A helical glycine, with no side chain to shield its backbone, lay at the centre of the site on a uracil-DNA glycosylase-like domain-containing protein from Dyadobacter. A nanobody directed at this site was altered one substitution at a time, and each variant was compared with the incumbent, the best design so far. All structures were predicted, and the binding outcomes came from scoring their interfaces rather than from experiment.

Target sequence: MLAISEIYRPNQVKILFVAEAPGGGEKHFYHGNTNLYRTIRGAFEIVYGNFNSPEDFIKFFKSIGCFLDHLSQAPLDKTNRQARLEGRKSAVASLSSRINEMNPEIVVVLMREITPFVESALGQSNIRSVQSLLVVPYPAGSHANKQNCISEITQILKQYGPESDFA

Starting nanobody: QVQLVESGGGLVQPGGSLRLSCVASGFTSGEFESNWFRQAPGKEREFVAGVDSDGSDTYYADSVKGRFTVSRDDAKNTVYLQMNSLKPEDTGVYYCKRLLLGKIPPLWGQGTQVTVSS

Predicted structure:
């Protein structure tokens, strides 16, 4: 099943951000209503300057070759550790197929705990374009986690994103 | 320099078995993913089976589940693909691939031919 994010995918994905799974209900990065959205936008604003609206940020995100996808395209049961792990493992084949289609140069894993599964998806993929696999702490549970996530995404943008006239 | 060398391919009748080996030459320290791919004439290369970096999880394409088994022998720096109940559709060049944690691009072997035909 194609995810809601499909309409926001650039023609060529340069930087693929990978989160664990979408939120339940109406929560989604591309709806602009998640902590992850606010955190990533915050990192982009540090490098590129403030955006006037969620739409302006999402257009810029797409225009520079960024895309956010999930290991699992369906919500996972966060209250059952075994079910969550099984869900992550079962989603690897789908992510591998999507990585093949997107052909990204940079993959940024947004949650330390899903890194082995994203590595497996990349390992099962047939692409040769990936230059780096980077891991960034998930921005939840504390202010420090959010600040660390912002700091690391900022550095990734300075290294791999377009140059900025802002700073 | 690390190189991956596949072996164990050959001609086999439908229903037969083969065991492929992938040996890494050179020293590989650290953890790595190991994956088998195959490519039939005129088709894209496709994933067959894999084992994750600590050996705890194995993965199989739907077309080979129950017939193929991937395993590792870290002492010999070798990954195996046991292929049972072979079908003509399994014909192709089989490649091994290693992804070392934190290193891109992955390493690929040169391939070994498997032909399933009467």
């Amino acid at each position: 099943m194609l995810a809601i994010s499909e309409i926001y995918r650039p023609n060529q994905v340069k930087i693929l951000f990978v989160a664990e799974a979408p939120g339940g209900g109406e929560k989604h990065f591309y709806h602009g209503n998640t902590n992850l959205y606010r955190t990533i936008r915050g990192a982009f604003e540090i490098v590129y300057g403030n955006f006037n609206s969620p739409e302006d940020f999402i257009k810029f995100f797409k225009s520079i070759g960024c895309f956010l996808d999930h290991l699992s395209q369906a919500p996972l049961d966060k209250t059952n550790r075994q079910a969550r792990l099984e869900g992550r493992k079962s989603a690897v084949a789908s992510l591998s197929s999507r990585i093949n289609e997107m052909n990204p140069e940079i993959v940024v894993v947004l949650m330390r705990e899903i890194t082995p599964f994203v590595e497996s998806a990349l390992g099962q993929s047939n692409i040769r374009s990936v230059q780096s696999l980077l891991v960034v702490p998930y921005p939840a549970g504390s202010h420090a986690n959010k600040q660390n996530c912002i700091s690391e995404i900022t550095q990734i943008l300075k290294q791999y994103g377009p140059e900025s006239d802002f700073a | 320099q690390v190189q991956l060398v596949e072996s164990g391919g050959g001609l086999v009748q439908p229903g037969g078995s083969l065991r492929l080996s992938c040996v890494a030459s050179g020293f590989t320290s650290g953890e790595f993913e190991s994956n088998w791919f195959r490519q039939a004439p005129g088709k894209e290369r496709e994933f067959v089976a894999g084992v994750d970096s600590d050996g705890s999880d194995t993965y199989y394409a739907d077309s080979v589940k129950g017939r193929f088994t991937v395993s590792r022998d870290d002492a010999k720096n070798t990954v195996y693909l046991q292929m049972n109940s072979l079908k003509p559709e399994d014909t192709g060049v089989y490649y091994c691939k290693r992804l070392l944690l934190g290193k891109i691009p992955p390493l690929w072997g040169q391939g070994t031919q498997v032909t399933v035909s009467s």

Residues were numbered sequentially along each chain, without an antibody numbering scheme. The target's glycine, Gly123, shared its helix with Glu119, Ser120 and Gln124, and Lys89 and Val92 lay on another helix nearby.

## Trial 1: Tyr59→Glu

With Tyr59→Glu in CDR2, the nanobody was predicted to bind far more weakly. The tyrosine had rested against target Lys89, Val92, Ser120 and Gln124, whereas the variant could not be placed reliably. Glutamate could in principle pair with Lys89, but probably could not replace the ring's broad surface.

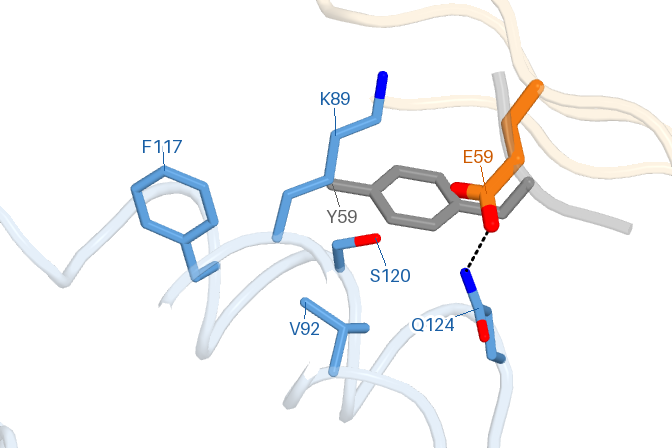
Binder Tyr59→Glu near target Lys89, Val92, Ser120 and Gln124, with the old side chain gray, the new one orange and target residues blue. These views use one predicted model apiece and draw its polar contacts as dashes; the description keeps to bonds found in a majority of the models.

## Trial 2: Asp52→Glu

Asp52→Glu, also in CDR2, underperformed badly in silico. The aspartate had only grazed target Ser120, and the variant yielded no trustworthy complex. So slight a contact explained little, although a longer acid may have crowded the helix.

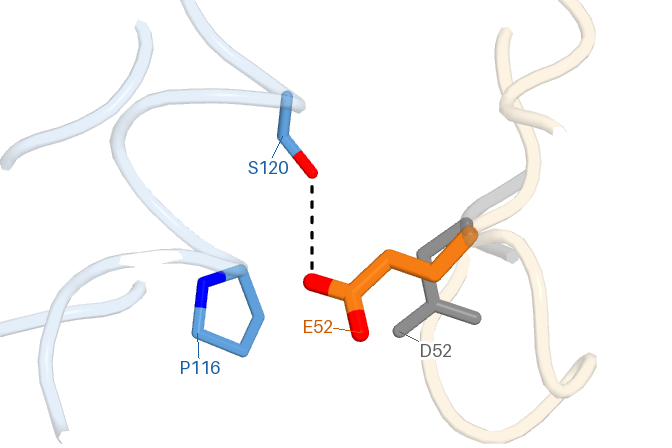
Binder Asp52→Glu beside target Pro116 and Ser120.

## Trial 3: Glu33→Thr

The CDR1 substitution Glu33→Thr was superior by the score and gave a new incumbent. The glutamate had touched target Glu119 and Ser120 and hydrogen-bonded to the latter, but it also put two negative charges close together. Threonine kept only the packing against Glu119. Relief of the repulsion apparently outweighed the lost bond.

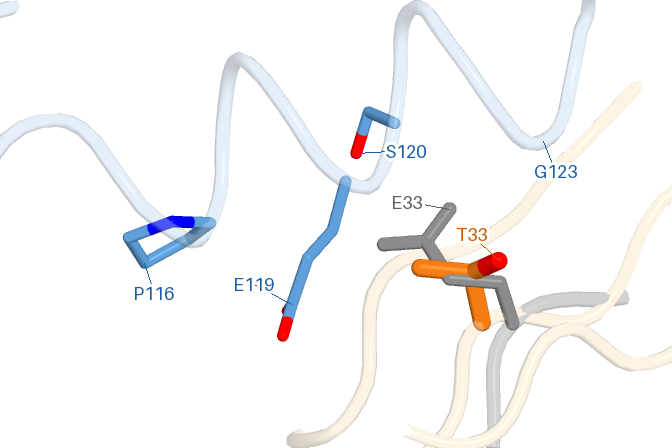
Binder Glu33→Thr with target Glu119, Ser120 and Gly123.

## Trial 4: Tyr59→Leu

Tyr59→Leu was markedly inferior to the incumbent by the score. The ring's contacts across two target helices gave way to an uncertain binding arrangement. Hydrophobicity alone seemed insufficient, perhaps because leucine is shorter and lacks a flat face.

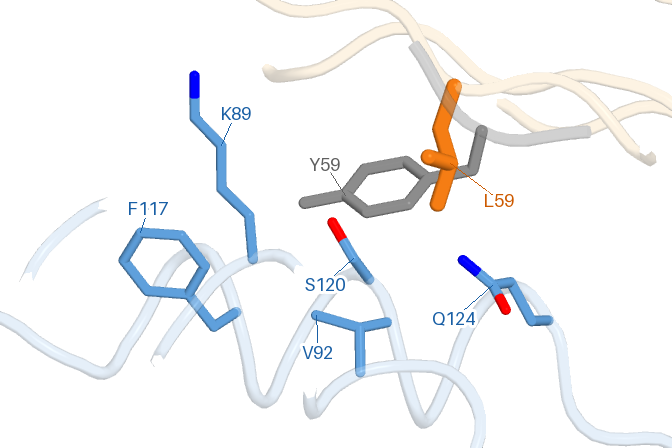
Binder Tyr59→Leu among target Lys89, Val92, Ser120 and Gln124.

## Trial 5: Asn35→Ser

Much weaker binding was predicted for Asn35→Ser in CDR1. The asparagine had lain against target Gly123 and hydrogen-bonded to its backbone, and with serine the complex was not confidently modelled. Serine can also form hydrogen bonds, but its reach was probably too short.

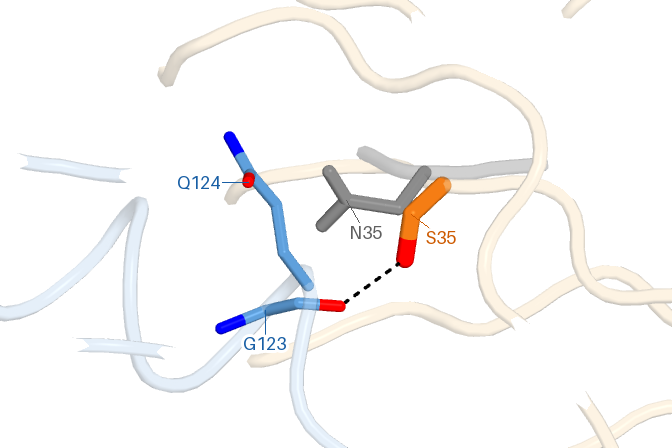
Binder Asn35→Ser opposite target Gly123 and Gln124.

## Trial 6: Asp52→Pro

Asp52→Pro underperformed the incumbent by a wide margin in silico. No dependable placement emerged, a large effect for a position that had scarcely met target Ser120. Proline restricts the backbone and removes its amide hydrogen, so it may have distorted CDR2.

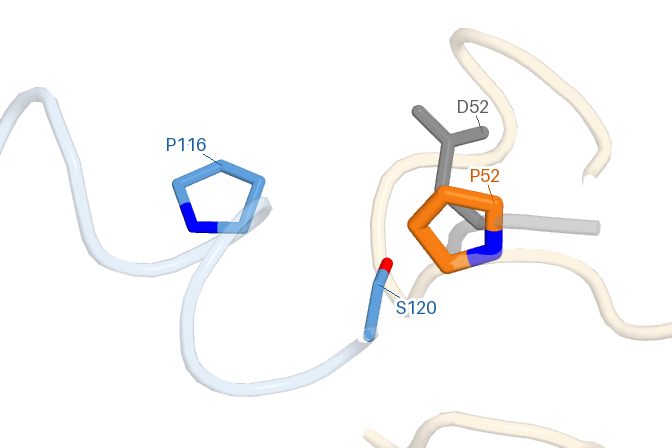
Binder Asp52→Pro near target Pro116 and Ser120.

## Trial 7: Tyr59→Phe

The Tyr59→Phe variant was predicted to bind more weakly. Phenylalanine preserved the packing against target Val92, Ser120 and Gln124 but no longer reached Lys89. Since the other replacements had left the whole pose uncertain, the ring appeared to do most of the work, with the hydroxyl extending it to the lysine.

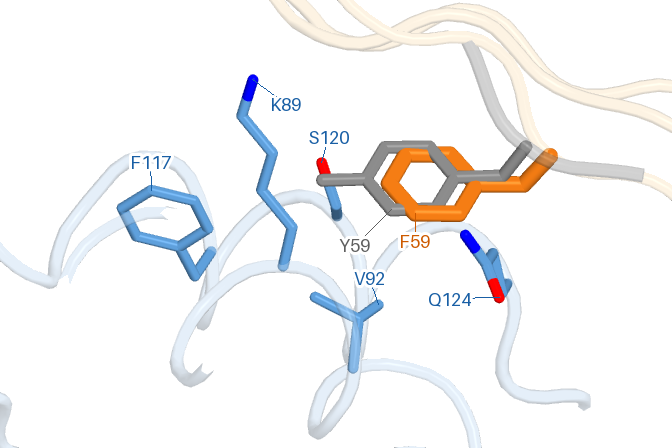
Binder Tyr59→Phe with target Lys89, Val92, Phe117, Ser120 and Gln124.

## Trial 8: Lys97→Tyr

In CDR3, Lys97→Tyr was far inferior by the score. The lysine had hydrogen-bonded to the backbone of target Leu122, Gly123 and Ser125, and the variant had no reliable pose. A lysine amino group suits the carbonyls exposed at the end of a helix, and a single hydroxyl on a rigid ring was unlikely to satisfy them all.

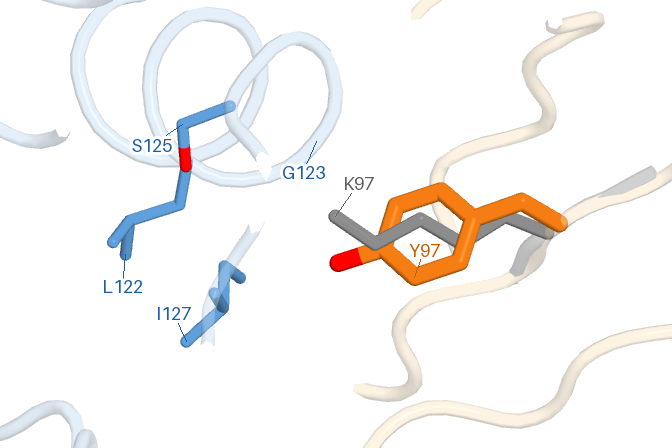
Binder Lys97→Tyr facing target Leu122, Gly123, Ser125 and Ile127.

## Trial 9: Thr33→Ser

Thr33→Ser underperformed the incumbent in silico. Both residues lay against target Glu119, so the contacts did not account for the difference. Threonine's extra methyl group may have filled the space better or steadied the local backbone.

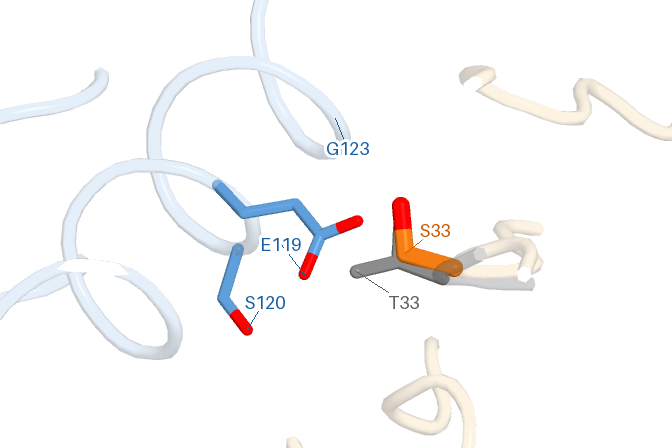
Binder Thr33→Ser beside target Glu119, Ser120 and Gly123.

## Trial 10: Tyr59→Met

For Tyr59→Met, predicted binding was much weaker. The tyrosine's packing from target Lys89 across to Gln124 was not replaced by any well-defined interface. Methionine offered length and a nonpolar surface, but its flexible chain evidently made a poor stand-in for an aromatic ring.

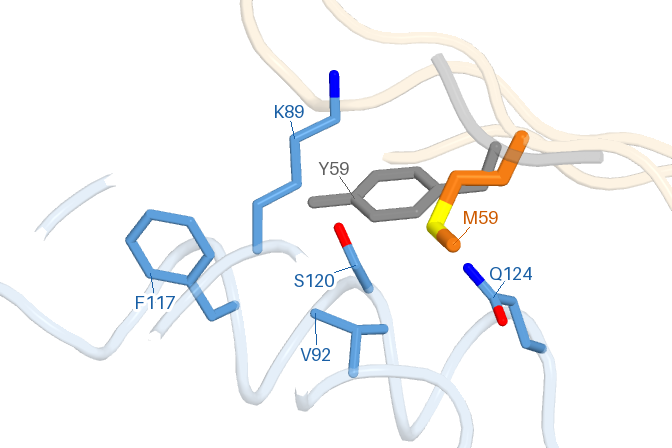
Binder Tyr59→Met near target Lys89, Val92, Ser120 and Gln124.

## Trial 11: Lys97→Gly

Lys97→Gly proved greatly inferior by the score. Glycine made no persistent contact, forfeiting the bonds to the target backbone at Leu122, Gly123 and Ser125. Binder Pro106 gained packing against target Ile127, and binder Arg45 no longer sat near the like-charged target Arg128, but neither change compensated. Both bulk and an empty space had now fared poorly here, pointing to the lysine's hydrogen bonds as the requirement.

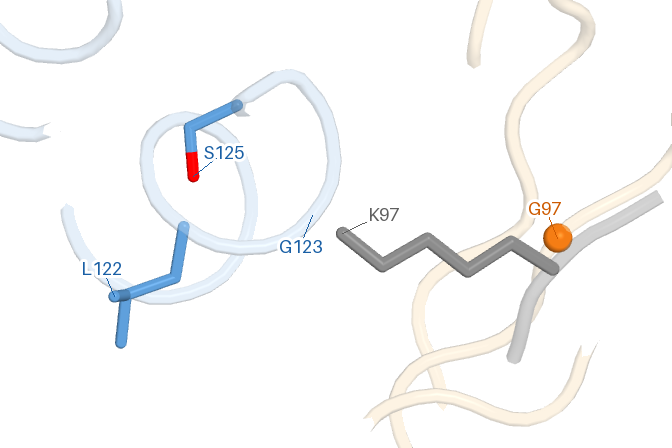
Binder Lys97→Gly opposite target Leu122, Gly123 and Ser125.

## Trial 12: Asn35→Gly

The nanobody carrying Asn35→Gly underperformed severely in silico. Removing the side chain took away the amide that had bonded to the backbone of target Gly123, and the predicted placement became unreliable. As with serine, the likely cause was a failure to reach the helix.

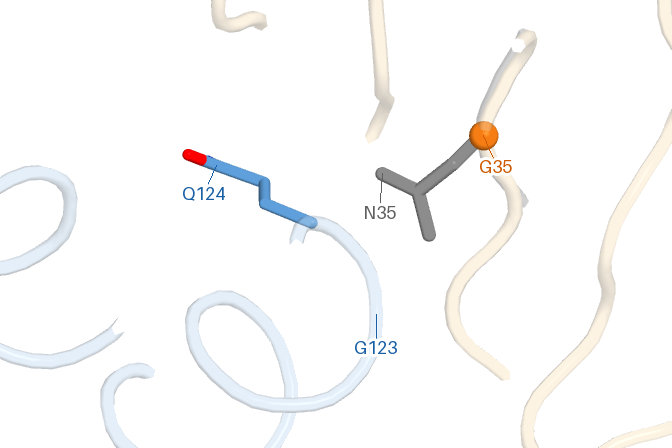
Binder Asn35→Gly with target Gly123 and Gln124.

## Trial 13: Ile104→Leu

Ile104→Leu in CDR3 was about level with the incumbent by the score and was not retained. Leucine covered target Val130, Gln131 and Ser132 just as isoleucine had. This patch seemed to accept either branching pattern in a hydrophobic side chain of the same size.

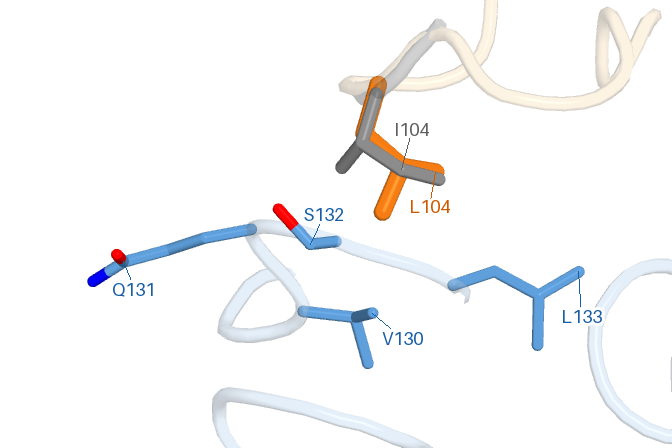
Binder Ile104→Leu against target Val130, Gln131, Ser132 and Leu133.

## Trial 14: Thr33→Lys

Thr33→Lys was predicted to bind far more weakly. Lysine touched target Ser120 as well as Glu119 but formed no salt bridge, and binder Ile104 lost its contact with target Ser132. The long side chain may have nudged the nanobody out of position. Taken with the glutamate and serine results, this suggested that a compact fit mattered more than an opposite charge.

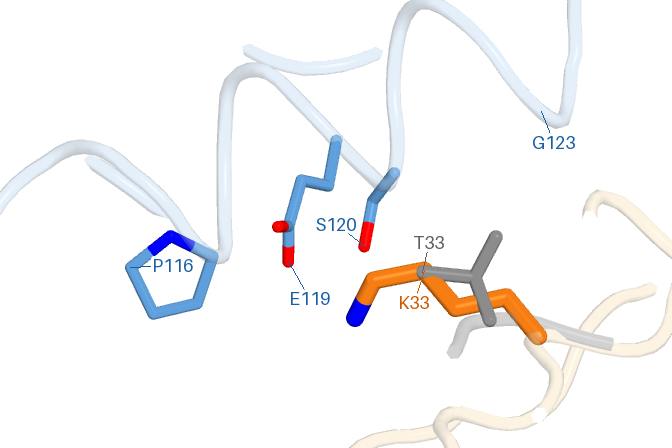
Binder Thr33→Lys near target Pro116, Glu119, Ser120 and Gly123.

## Trial 15: Asp52→Gly

Asp52→Gly outperformed the incumbent in silico and was carried forward alongside Thr33. Glycine, like aspartate, hardly touched target Ser120, but the neighbouring binder Ser53 gained a hydrogen bond to target Glu119. Removing bulk and negative charge may have let CDR2 settle against the helix, a reading consistent with the poor showing of the longer glutamate and the rigid proline.

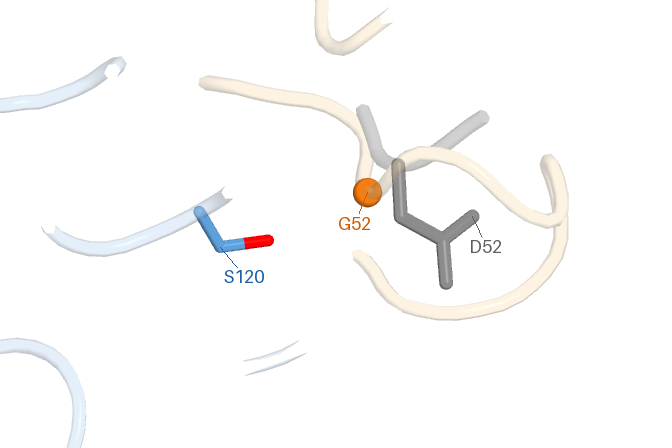
Binder Asp52→Gly beside target Ser120.

## Trial 16: Leu101→Ser

Tighter binding was predicted for Leu101→Ser in CDR3, and this variant became the incumbent. Leucine had simply leaned on target Glu119, whereas serine hydrogen-bonded to it. A small hydroxyl donor probably suited the carboxylate better than a nonpolar group did, and the gain came despite the loss of a contact between binder Asn35 and target Gln124.

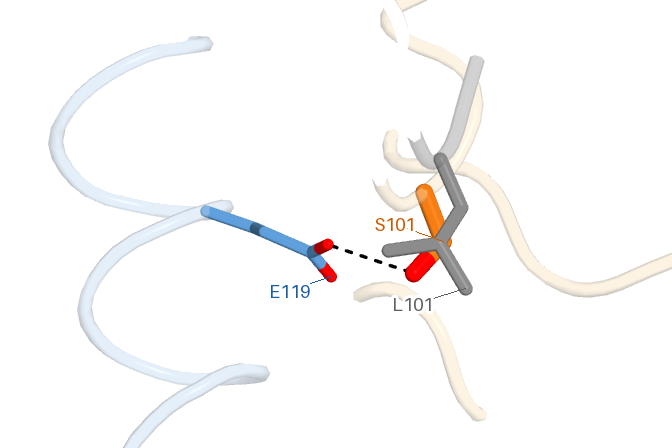
Binder Leu101→Ser next to target Glu119.

## Trial 17: Ser53→Asn

Ser53→Asn in CDR2 left predicted binding essentially unchanged, so the incumbent stood. In this comparison serine only brushed target Pro116, Glu119 and Ser120, suggesting that its earlier hydrogen bond was not a steady one. Asparagine did bond to Glu119, but may have added little because binder Ser101 already engaged that residue.

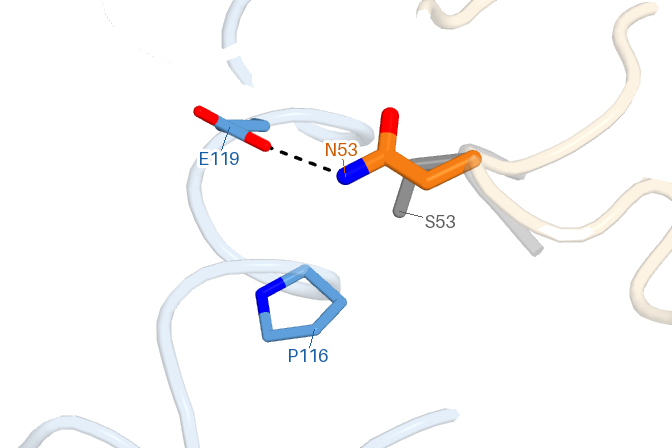
Binder Ser53→Asn with target Pro116 and Glu119.

## The resulting design

The best design combined Glu33→Thr, Asp52→Gly and Leu101→Ser. It far outperformed the starting nanobody in silico, and its interface was predicted with confidence.

Final nanobody: QVQLVESGGGLVQPGGSLRLSCVASGFTSGEFTSNWFRQAPGKEREFVAGVGSDGSDTYYADSVKGRFTVSRDDAKNTVYLQMNSLKPEDTGVYYCKRLLSGKIPPLWGQGTQVTVSS

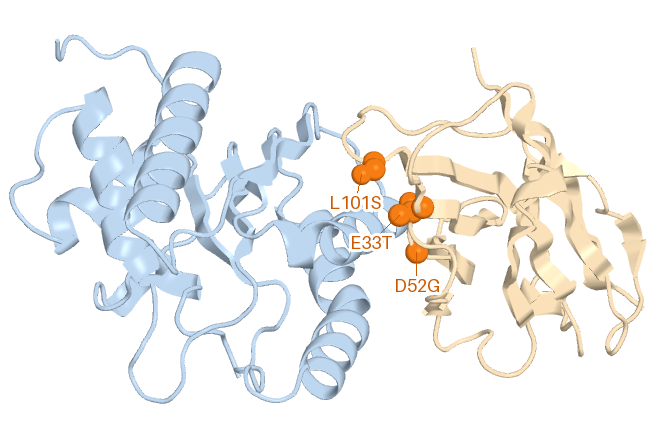
The whole final complex, with the target pale blue, the binder pale orange and the side chains that differ from the start shown as orange spheres.

## What the target wanted from a binder

The predictions favored hydrogen-bond donors long enough to reach the target backbone around Gly123, supplied by binder Asn35 and Lys97. They also favored an aromatic ring at binder position 59, preferably tyrosine, spanning target Lys89, Val92, Ser120 and Gln124. Around target Glu119 and Ser120, small uncharged binder residues scored best: threonine at 33, glycine at 52 and serine at 101. Isoleucine and leucine served about equally at 104.

Other contacts persisted but were not tested by substitution. Binder Asp57 formed a salt bridge with target Lys89, framework Phe37 and Phe47 lay against target Gln124, and binder Leu99 met target Leu122.

The predictions argued against shortening Asn35, replacing Lys97 or putting a non-aromatic residue at 59. Long charged side chains at 33, and acids or proline at 52, were likewise disfavored.